Variants of a nanobody against the copper chaperone CopZ

The target is the copper chaperone CopZ, and its sequence, possibly one domain of the full protein, is: MANKTITLDVTGMSCDGCVKAVRAALTGVEGVSEADVNLESHTAVVTYDDSTATVETMIAEVEDFGYGAARQN
The binder is a nanobody, and the starting design reads: QVQLVESGGGLVRTGGSLRLSCAASGSIIRRHPVKWYRQAPGLQREWIATITPPGRTFYASSVEGRFTGSRENEETVYLYLNNLEPEDTAVYYCEVFDARERRSYWGQGTQVTVSS

Predicted structure:
Amino acid sequence: MANKTITLDVTGMSCDGCVKAVRAALTGVEGVSEADVNLESHTAVVTYDDSTATVETMIAEVEDFGYGAARQN
Amino acid sequence: QVQLVESGGGLVRTGGSLRLSCAASGSIIRRHPVKWYRQAPGLQREWIATITPPGRTFYASSVEGRFTGSRENEETVYLYLNNLEPEDTAVYYCEVFDARERRSYWGQGTQVTVSS
């Protein structure tokens, strides 16, 4: 199984409802199996199949929900 | 200057319904999640609903199944309150967080009172 994990910096989260929304955006991307969204650290740790999902699609979906996302360096 | 204005509150009996609205000047509602909160006297403000720009909705368990949020246009978001109970009595607020400014914008609130 070729699952990968990436951490995204997420901006715009201010409450538990934001965490639910960002998690839903990420898990709604085909190929994403888990999204561990943390309000306090402003991050999402995403487990995904990189043959199916791309980080660019994850970022775009989070942005479509009105939040910001970027690869963590 | 960004301003949010809630309206639609009032006095209803148990089992009644109300429609709240959150209107904003400018485009802030169009591109940001709109959150609904409520605060009963003596209690902390409670998050109850989030309506995302594409119209996806998320609810606190206390209101799920009874409250429905929607976006009707780029400047207004609604919250439909159904099957109201006395415990829903509170001031209801809408809020938008602007990540660029790291700042929350709140309305002044609209009172909902549910009588038994």
Every structure and binding effect described here is computed, not measured, and may be wrong. Residue numbers simply count along each chain as shown, not by an antibody numbering scheme.

The first variant carries p.Glu95His, in CDR3 of the binder. In the reference, which is the starting design, Glu95 only grazes target Ser14. Note re p.Glu95His: predicted to leave affinity for the target as is. The starting design remains the reference. In the new model His95 hydrogen-bonds to target Asp64 and rests against it, but the whole binder also settles in a different pose. The new polar contact may be offset by what the changed pose costs elsewhere.

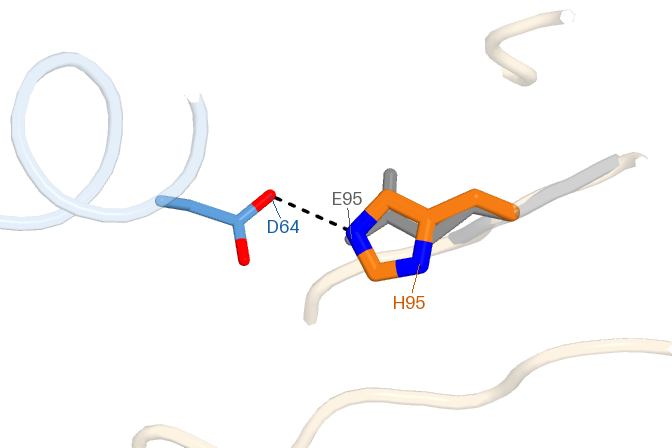
Close-up of p.Glu95His with target Asp64, the old binder laid onto the new pose; the old side chain is gray, the new one orange and the target's residues blue. Throughout, dashed lines are the polar contacts of just the one model drawn; the description keeps to bonds found in a majority of the models.

The next variant combines p.Arg31Ile in CDR1 with p.Glu101Val in CDR3. In the reference, Arg31 makes slight contact with target Gly66, and Glu101 has no lasting contact with the target. The p.Arg31Ile, p.Glu101Val variant is predicted to bind the target about as well as the running best, so the reference does not change. Neither Ile31 nor Val101 holds a lasting contact in the new model, and the pose differs again. Since the original side chains contribute little at the interface, exchanging them probably has little to disturb.

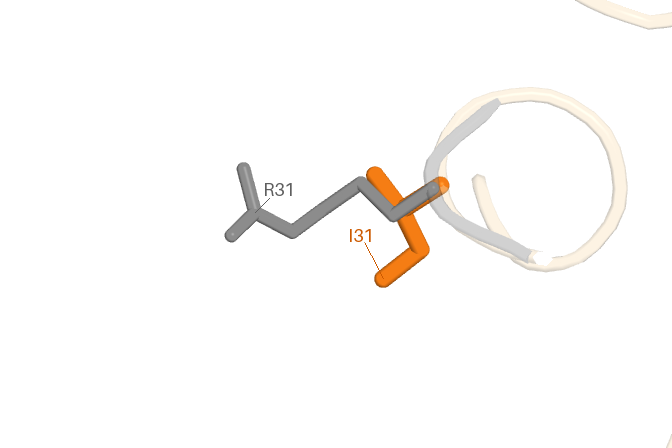
Close-up of p.Arg31Ile, the old binder laid onto the new pose, with no target residue close enough to be drawn.

Two CDR2 mutations come together here: p.Pro54Asn and p.Arg56Trp. In the reference, Pro54 sits against target Asp64 and Phe65, and Arg56 lies along Phe65. Outcome of p.Pro54Asn with p.Arg56Trp: predicted to stabilize the complex with the target, by a large margin. This variant becomes the new reference. Asn54 keeps both of the old contacts, and its side chain adds a hydrogen bond to the backbone of Asp64. Trp56 still covers Phe65, and binder Lys35 now also reaches Cys15. A polar amide can form a hydrogen bond that a proline side chain cannot, which may help, but the pair arrives together and the gain cannot be divided between them.

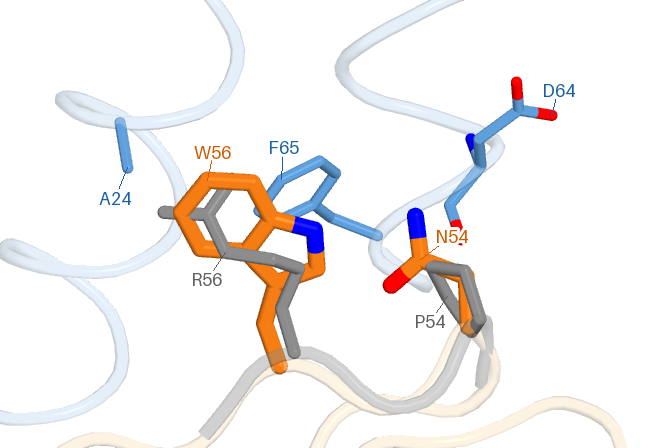
Close-up of p.Pro54Asn and p.Arg56Trp with target Ala24, Asp64 and Phe65.

The mutation p.Asn54Glu now changes the new CDR2 residue on its own. In the reference, the side chain of Asn54 hydrogen-bonds to the backbone of target Asp64 and touches both Asp64 and Phe65. Affinity annotation (p.Asn54Glu): a large predicted decline from the running best. The reference keeps Asn54. The model does not settle on a reliable placement for this variant, so there are no new contacts to interpret. A plausible reason is charge, since Glu54 would bring a negative side chain to a spot beside the negative Asp64.

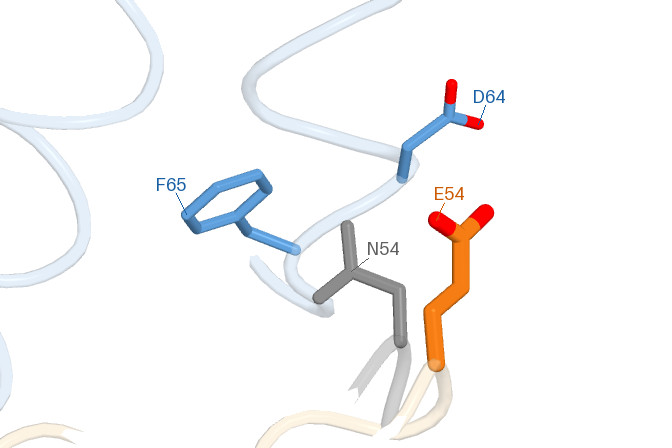
Close-up of p.Asn54Glu with target Asp64 and Phe65.

In CDR3, p.Phe97Tyr adds a hydroxyl group to an aromatic ring. Phe97 in the reference rests on target Gly12 and Ser14. Change: p.Phe97Tyr. Effect on the binder's hold on the target: predicted to be neither tighter nor looser. The reference keeps Phe97. Tyr97 lies against the same two residues, Gly12 and Ser14. The ring is retained, and the added hydroxyl seems to bring neither a useful new contact nor a noticeable cost.

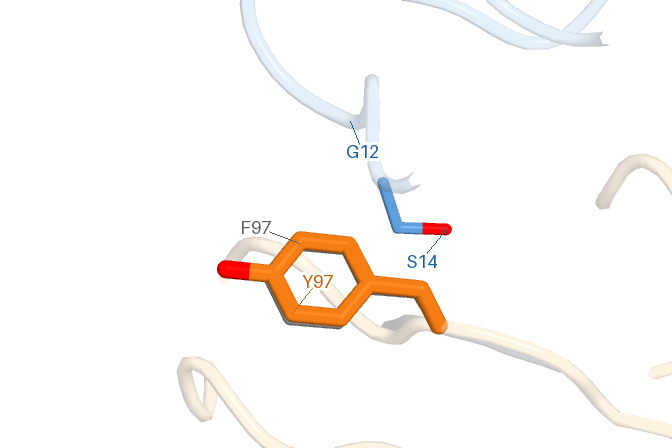
Close-up of p.Phe97Tyr with target Gly12 and Ser14.

The same CDR3 mutation, p.Phe97Tyr, is now paired with p.Asn54Tyr in CDR2. In the reference, Asn54 has its hydrogen bond to the Asp64 backbone and its contacts with Asp64 and Phe65, while Phe97 covers Gly12 and Ser14. From what the model says, p.Asn54Tyr with p.Phe97Tyr likely diminishes binding, and strongly. The reference is unchanged. The binder moves to a different pose, in which Tyr54 has no lasting contact with the target. Tyr97 instead hydrogen-bonds to Thr11 and touches Thr11, Gly12 and Tyr67. Because p.Phe97Tyr alone is predicted to be neutral, suspicion falls on Tyr54, whose bulky ring may not fit where Asn54 does, though an effect of the combination remains possible.

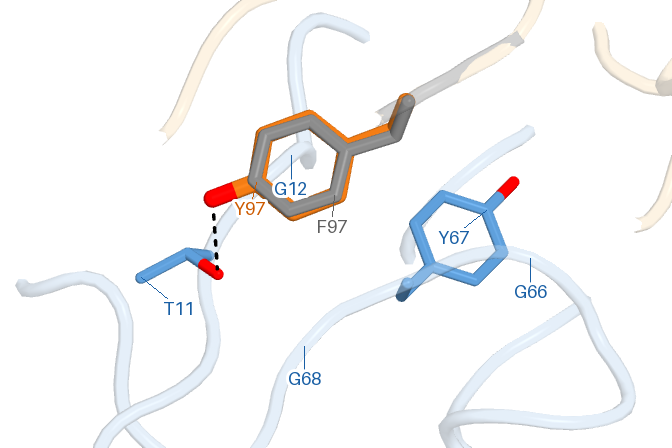
Close-up of p.Phe97Tyr with target Thr11, Gly12, Gly66, Tyr67 and Gly68, the old binder laid onto the new pose.

Another variant changes two CDR3 residues, p.Glu95Gly and p.Phe97Arg. In the reference, Glu95 has only a fleeting contact with target Ser14, whereas Phe97 sits firmly on Gly12 and Ser14. Note re p.Glu95Gly with p.Phe97Arg: predicted to weaken affinity for the target greatly. The reference stays in place. No trustworthy pose emerges, so the fate of either contact is unknown. Replacing the nonpolar ring of Phe97 with a charged, flexible arginine is the more drastic change and a reasonable suspect, but the two mutations are not separated.

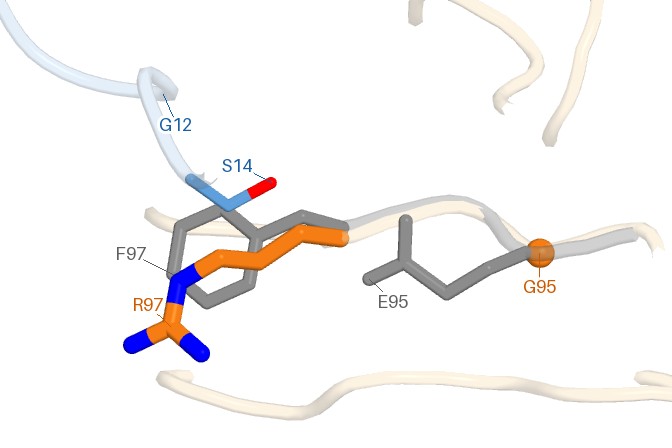
Close-up of p.Phe97Arg and p.Glu95Gly with target Gly12 and Ser14, the variant laid onto the earlier design's pose.

Back in CDR2, p.Asn54Pro restores the starting residue at position 54 and comes with p.Phe58Arg. Asn54 makes its usual contacts with Asp64 and Phe65 in the reference. Phe58 covers a broader patch of the target: Lys20, Ala21, Ala24 and Phe65. The p.Asn54Pro, p.Phe58Arg variant is predicted to bind the target far less avidly than the running best, and it is not carried forward. The model again gives no dependable pose. Putting a positive arginine near Lys20, in place of a nonpolar ring, is a likely source of trouble, but the loss of Asn54 may matter too.

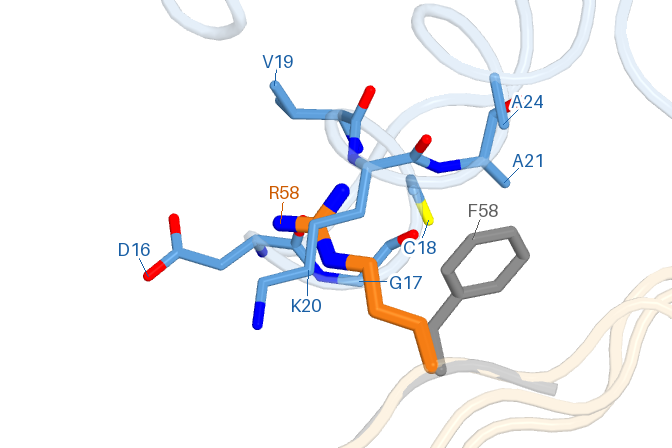
Close-up of p.Phe58Arg with target Asp16, Gly17, Cys18, Val19, Lys20, Ala21 and Ala24, the variant laid onto the earlier design's pose.

The following variant pairs p.Pro33Leu in CDR1 with p.Thr52Asn in CDR2. In the reference, Pro33 rests on target Gly66 and Tyr67, and Thr52 on Phe65. Outcome of p.Pro33Leu with p.Thr52Asn: predicted to destabilize the complex with the target, and by a wide margin. The reference holds. Leu33 keeps its two neighbors, but Asn52 leaves Phe65 and hydrogen-bonds to Tyr67 instead. The pose shifts, and although several contacts appear elsewhere, Lys35 loses Cys15 and Cys18 and Trp47 loses Gly17. The bulkier side chains may push the loops away from this surface.

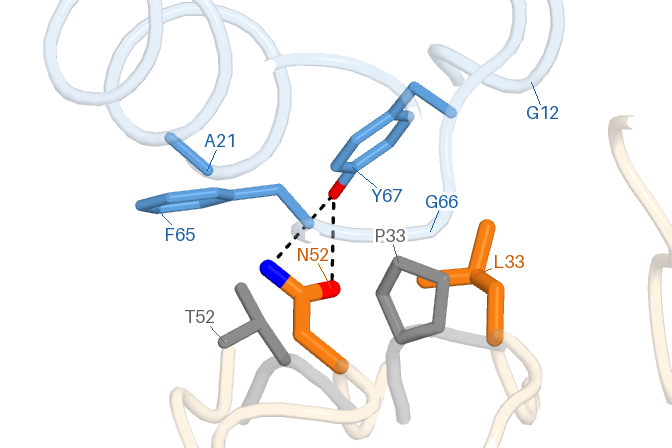
Close-up of p.Pro33Leu and p.Thr52Asn with target Gly12, Ala21, Phe65, Gly66 and Tyr67.

The same two positions change again, this time as p.Pro33Ile and p.Thr52Ser. The reference contacts are as before: Pro33 on Gly66 and Tyr67, Thr52 on Phe65. Affinity annotation (p.Pro33Ile with p.Thr52Ser): a large predicted decline from the running best. Neither mutation is kept. Ile33 and Ser52 both retain the contacts of the residues they replace. Elsewhere, Lys35 loses Cys15, Trp47 loses Lys20 and Thr50 loses Gly17, while a few new contacts form, among them a hydrogen bond from Lys35 to Ser14. These exchanges do not clearly explain so large a drop.

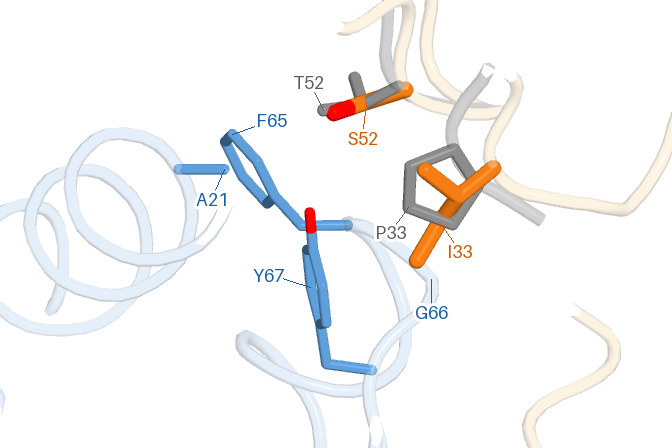
Close-up of p.Pro33Ile and p.Thr52Ser with target Ala21, Phe65, Gly66 and Tyr67.

A single CDR2 mutation follows, p.Thr50Val. Thr50 in the reference sits against target Gly17. Change: p.Thr50Val. Effect on the binder's hold on the target: predicted to be tighter. The variant becomes the new reference, carrying Val50 together with Asn54 and Trp56. Val50 touches the same glycine, and no other contact is seen to change. The two side chains are close in size, so the likely difference is polarity: valine has no hydroxyl group to bury against the target.

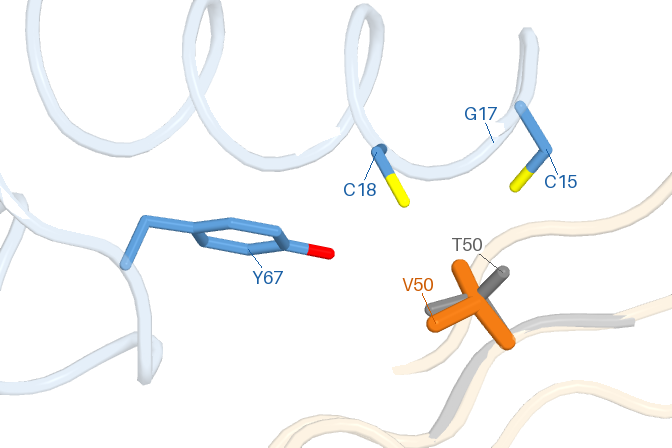
Close-up of p.Thr50Val with target Cys15, Gly17, Cys18 and Tyr67.

On this new reference, p.Pro53Ile and p.Phe58Lys are introduced in CDR2. Pro53 rests on target Phe65 and Gly66, and Phe58 covers Lys20, Ala21, Ala24 and Phe65. From what the model says, p.Pro53Ile with p.Phe58Lys likely diminishes binding by a large amount. The reference is retained. The pose changes, Ile53 has no lasting contact, and Lys58 keeps only Phe65. A positive lysine is a poor substitute for an aromatic ring beside Lys20 and the two alanines, which may explain part of the loss, though Ile53 could share the blame.

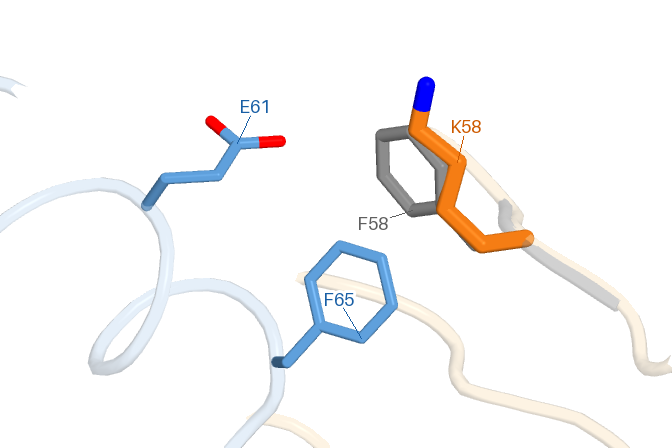
Close-up of p.Phe58Lys with target Glu61 and Phe65, the old binder laid onto the new pose.

The pair p.Asn54Pro and p.Phe58Arg returns, now on a reference that has Val50. Asn54 again bonds to the Asp64 backbone and touches Asp64 and Phe65, and Phe58 has its patch of Lys20, Ala21, Ala24 and Phe65. Note re p.Asn54Pro with p.Phe58Arg: predicted to weaken affinity for the target severely. The reference does not move. This time there are contacts to read, in a different pose. Pro54 has no lasting contact, while Arg58 forms a salt bridge with target Glu61 and still touches Phe65. That one charge pairing apparently does not make up for the rest of Phe58's patch and the contacts of Asn54.

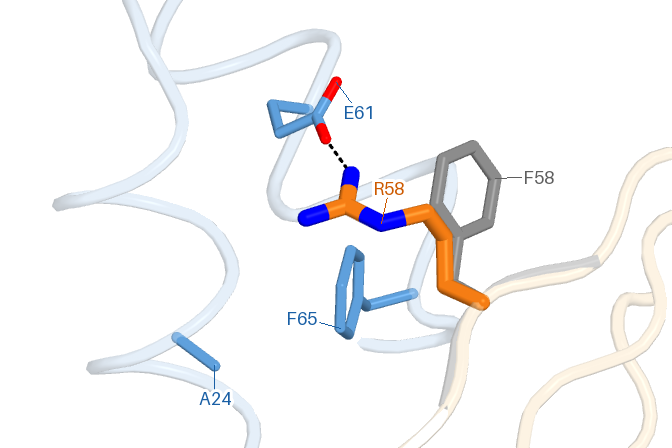
Close-up of p.Phe58Arg with target Ala24, Glu61 and Phe65, the old binder laid onto the new pose.

The mutation p.Trp56Arg puts the starting residue back at position 56 in CDR2. Trp56 lies on target Phe65 in the reference. The p.Trp56Arg variant is predicted to bind the target about as well as the running best, and the reference keeps Trp56. Arg56 also lies on Phe65, so the long arginine side chain probably covers the ring well enough. The result suggests that tryptophan is not essential here, and it leaves open how much Trp56 adds to the earlier gain made alongside Asn54.

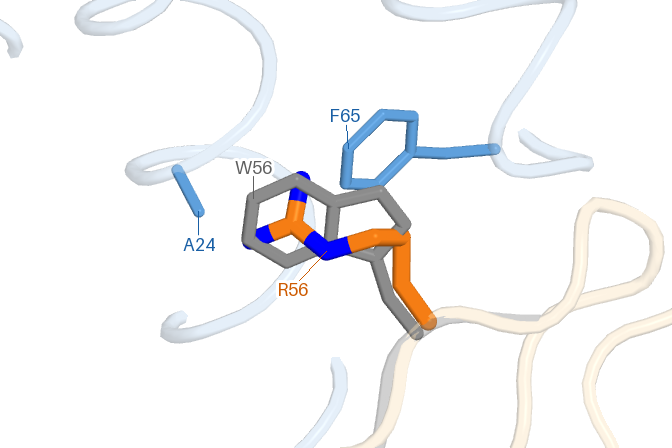
Close-up of p.Trp56Arg with target Ala24 and Phe65.

Next, p.Tyr59Glu in CDR2 is combined with p.Phe97Thr in CDR3. In the reference, the backbone of Tyr59 hydrogen-bonds to target Lys20, and Phe97 covers Gly12 and Ser14. Outcome of p.Tyr59Glu with p.Phe97Thr: predicted to leave the complex with the target unchanged. Neither mutation is adopted. Glu59 comes only marginally close to Lys20, and Thr97 has similarly weak contact with Gly12 and Ser14. Phe58 also loses Phe65, while Trp56 gains Ala24. With so many contacts thinned, a decline might be expected, and the contacts do not explain why none is predicted.

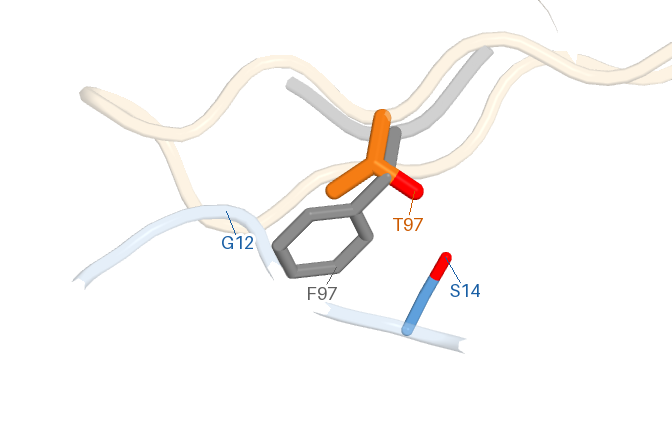
Close-up of p.Phe97Thr with target Gly12 and Ser14.

The variant after that carries p.Lys35Val in CDR1 and p.Pro53Leu in CDR2. In the reference, Lys35 lies against target Cys15 and Cys18, and Pro53 against Phe65 and Gly66. Affinity annotation (p.Lys35Val with p.Pro53Leu): a predicted improvement over the running best. Both mutations enter the reference. Val35 keeps Cys15 but not Cys18. Leu53 stays on Gly66 and forms a backbone-to-backbone hydrogen bond with Phe65. Glu95 gains a hydrogen bond to Ser14, while Asn54 gives up its bond to the Asp64 backbone. A small nonpolar valine may suit the spot by Cys15 better than a charged lysine, but the improvement belongs to the pair as tested.

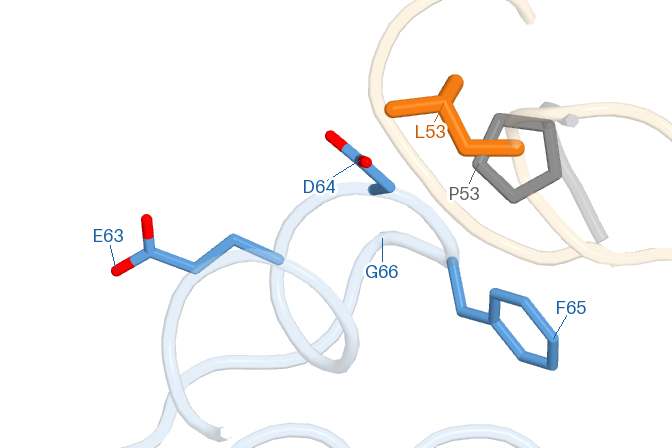
Close-up of p.Pro53Leu with target Glu63, Asp64, Phe65 and Gly66.

With Val35 and Leu53 in place, p.Val50Thr returns position 50 in CDR2 to its starting residue. Val50 sits on target Gly17 in the reference. Change: p.Val50Thr. Effect on the binder's hold on the target: predicted to be much looser. The reference keeps Val50. Thr50 still touches Gly17, but nearby Trp47 loses Asp16, and the backbone hydrogen bond from Tyr59 to Lys20 disappears. This mirrors the gain from the opposite mutation and fits the idea that a hydroxyl group is unwelcome here.

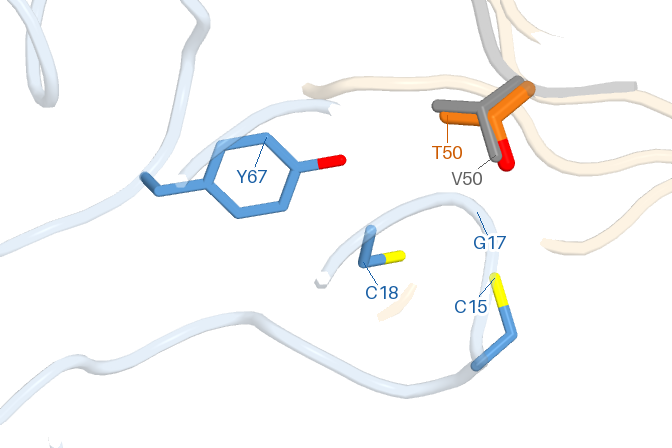
Close-up of p.Val50Thr with target Cys15, Gly17, Cys18 and Tyr67.

The mutation p.Val50Thr appears again, joined by p.Phe58Glu, also in CDR2. In the reference, Val50 rests on Gly17, and Phe58 spans Lys20, Ala21, Ala24 and Phe65. From what the model says, p.Val50Thr with p.Phe58Glu likely diminishes binding by a large amount. The reference stands. Thr50 keeps Gly17, and Glu58 forms a salt bridge with Lys20 but gives up the alanines and Phe65. Trp56 spreads onto Lys20, Ala21 and Ala24, whereas Trp47 loses Asp16 and Lys20, and the Tyr59 backbone bond is lost. Since p.Val50Thr alone already predicts a large decline, the share due to Glu58 is unclear; its opposite charge to Lys20 does not rescue the variant.

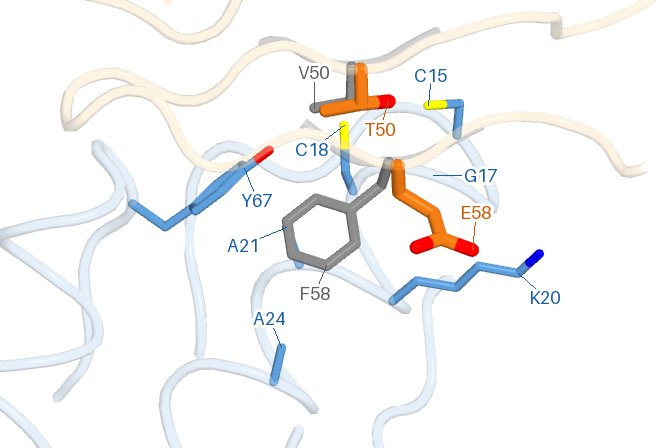
Close-up of p.Phe58Glu and p.Val50Thr with target Cys15, Gly17, Cys18, Lys20, Ala21, Ala24 and Tyr67.

The best design overall is therefore the reference with Val35, Val50, Leu53, Asn54 and Trp56, predicted to bind far more tightly than the starting design. Its sequence is: QVQLVESGGGLVRTGGSLRLSCAASGSIIRRHPVVWYRQAPGLQREWIAVITLNGWTFYASSVEGRFTGSRENEETVYLYLNNLEPEDTAVYYCEVFDARERRSYWGQGTQVTVSS

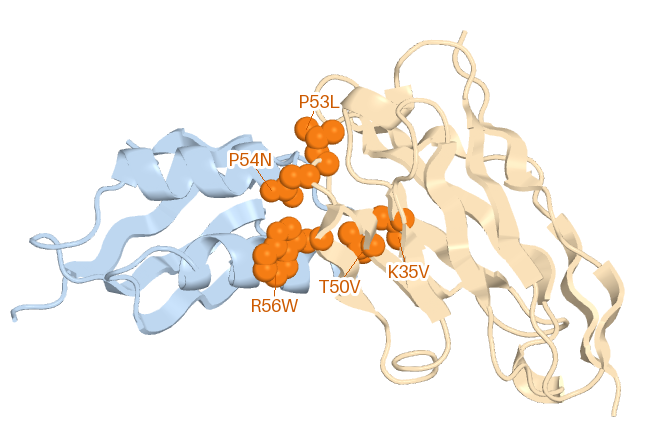
The whole final complex, with the target pale blue, the binder pale orange and the side chains that differ from the start shown as orange spheres.

What this target appears to want, according to the predictions, is a mostly nonpolar surface with a few well-placed polar contacts. Position 50, against Gly17, gives the clearest lesson: valine is favored over threonine in both directions, so a small side chain without a hydroxyl is the one to keep. Position 54, beside Asp64 and Phe65, favors asparagine. Glutamate fails there on its own, and tyrosine and proline fail in company with other mutations, so negative charge is best avoided and bulk is suspect.

Position 58 favors phenylalanine across Lys20, Ala21, Ala24 and Phe65. Arginine, lysine and glutamate all appear in much weaker variants, even when they form salt bridges, though never alone. Position 56 needs something that covers Phe65, and tryptophan and arginine serve about equally. At position 97, over Gly12 and Ser14, phenylalanine and tyrosine are equivalent, threonine is tolerated alongside Glu59, and arginine is doubtful.

Valine at 35, by Cys15, and leucine at 53, by Phe65 and Gly66, are favored as a pair, while isoleucine at 53 appears only in a failed combination. Pro33 and Thr52 are best left alone, since both double replacements are predicted to cost a great deal, though which position is responsible is unknown. Trp47, which reaches Cys15, Asp16, Gly17 and Lys20, is never varied, so its importance is inferred from its contacts only. Positions 31 and 101 seem to matter little.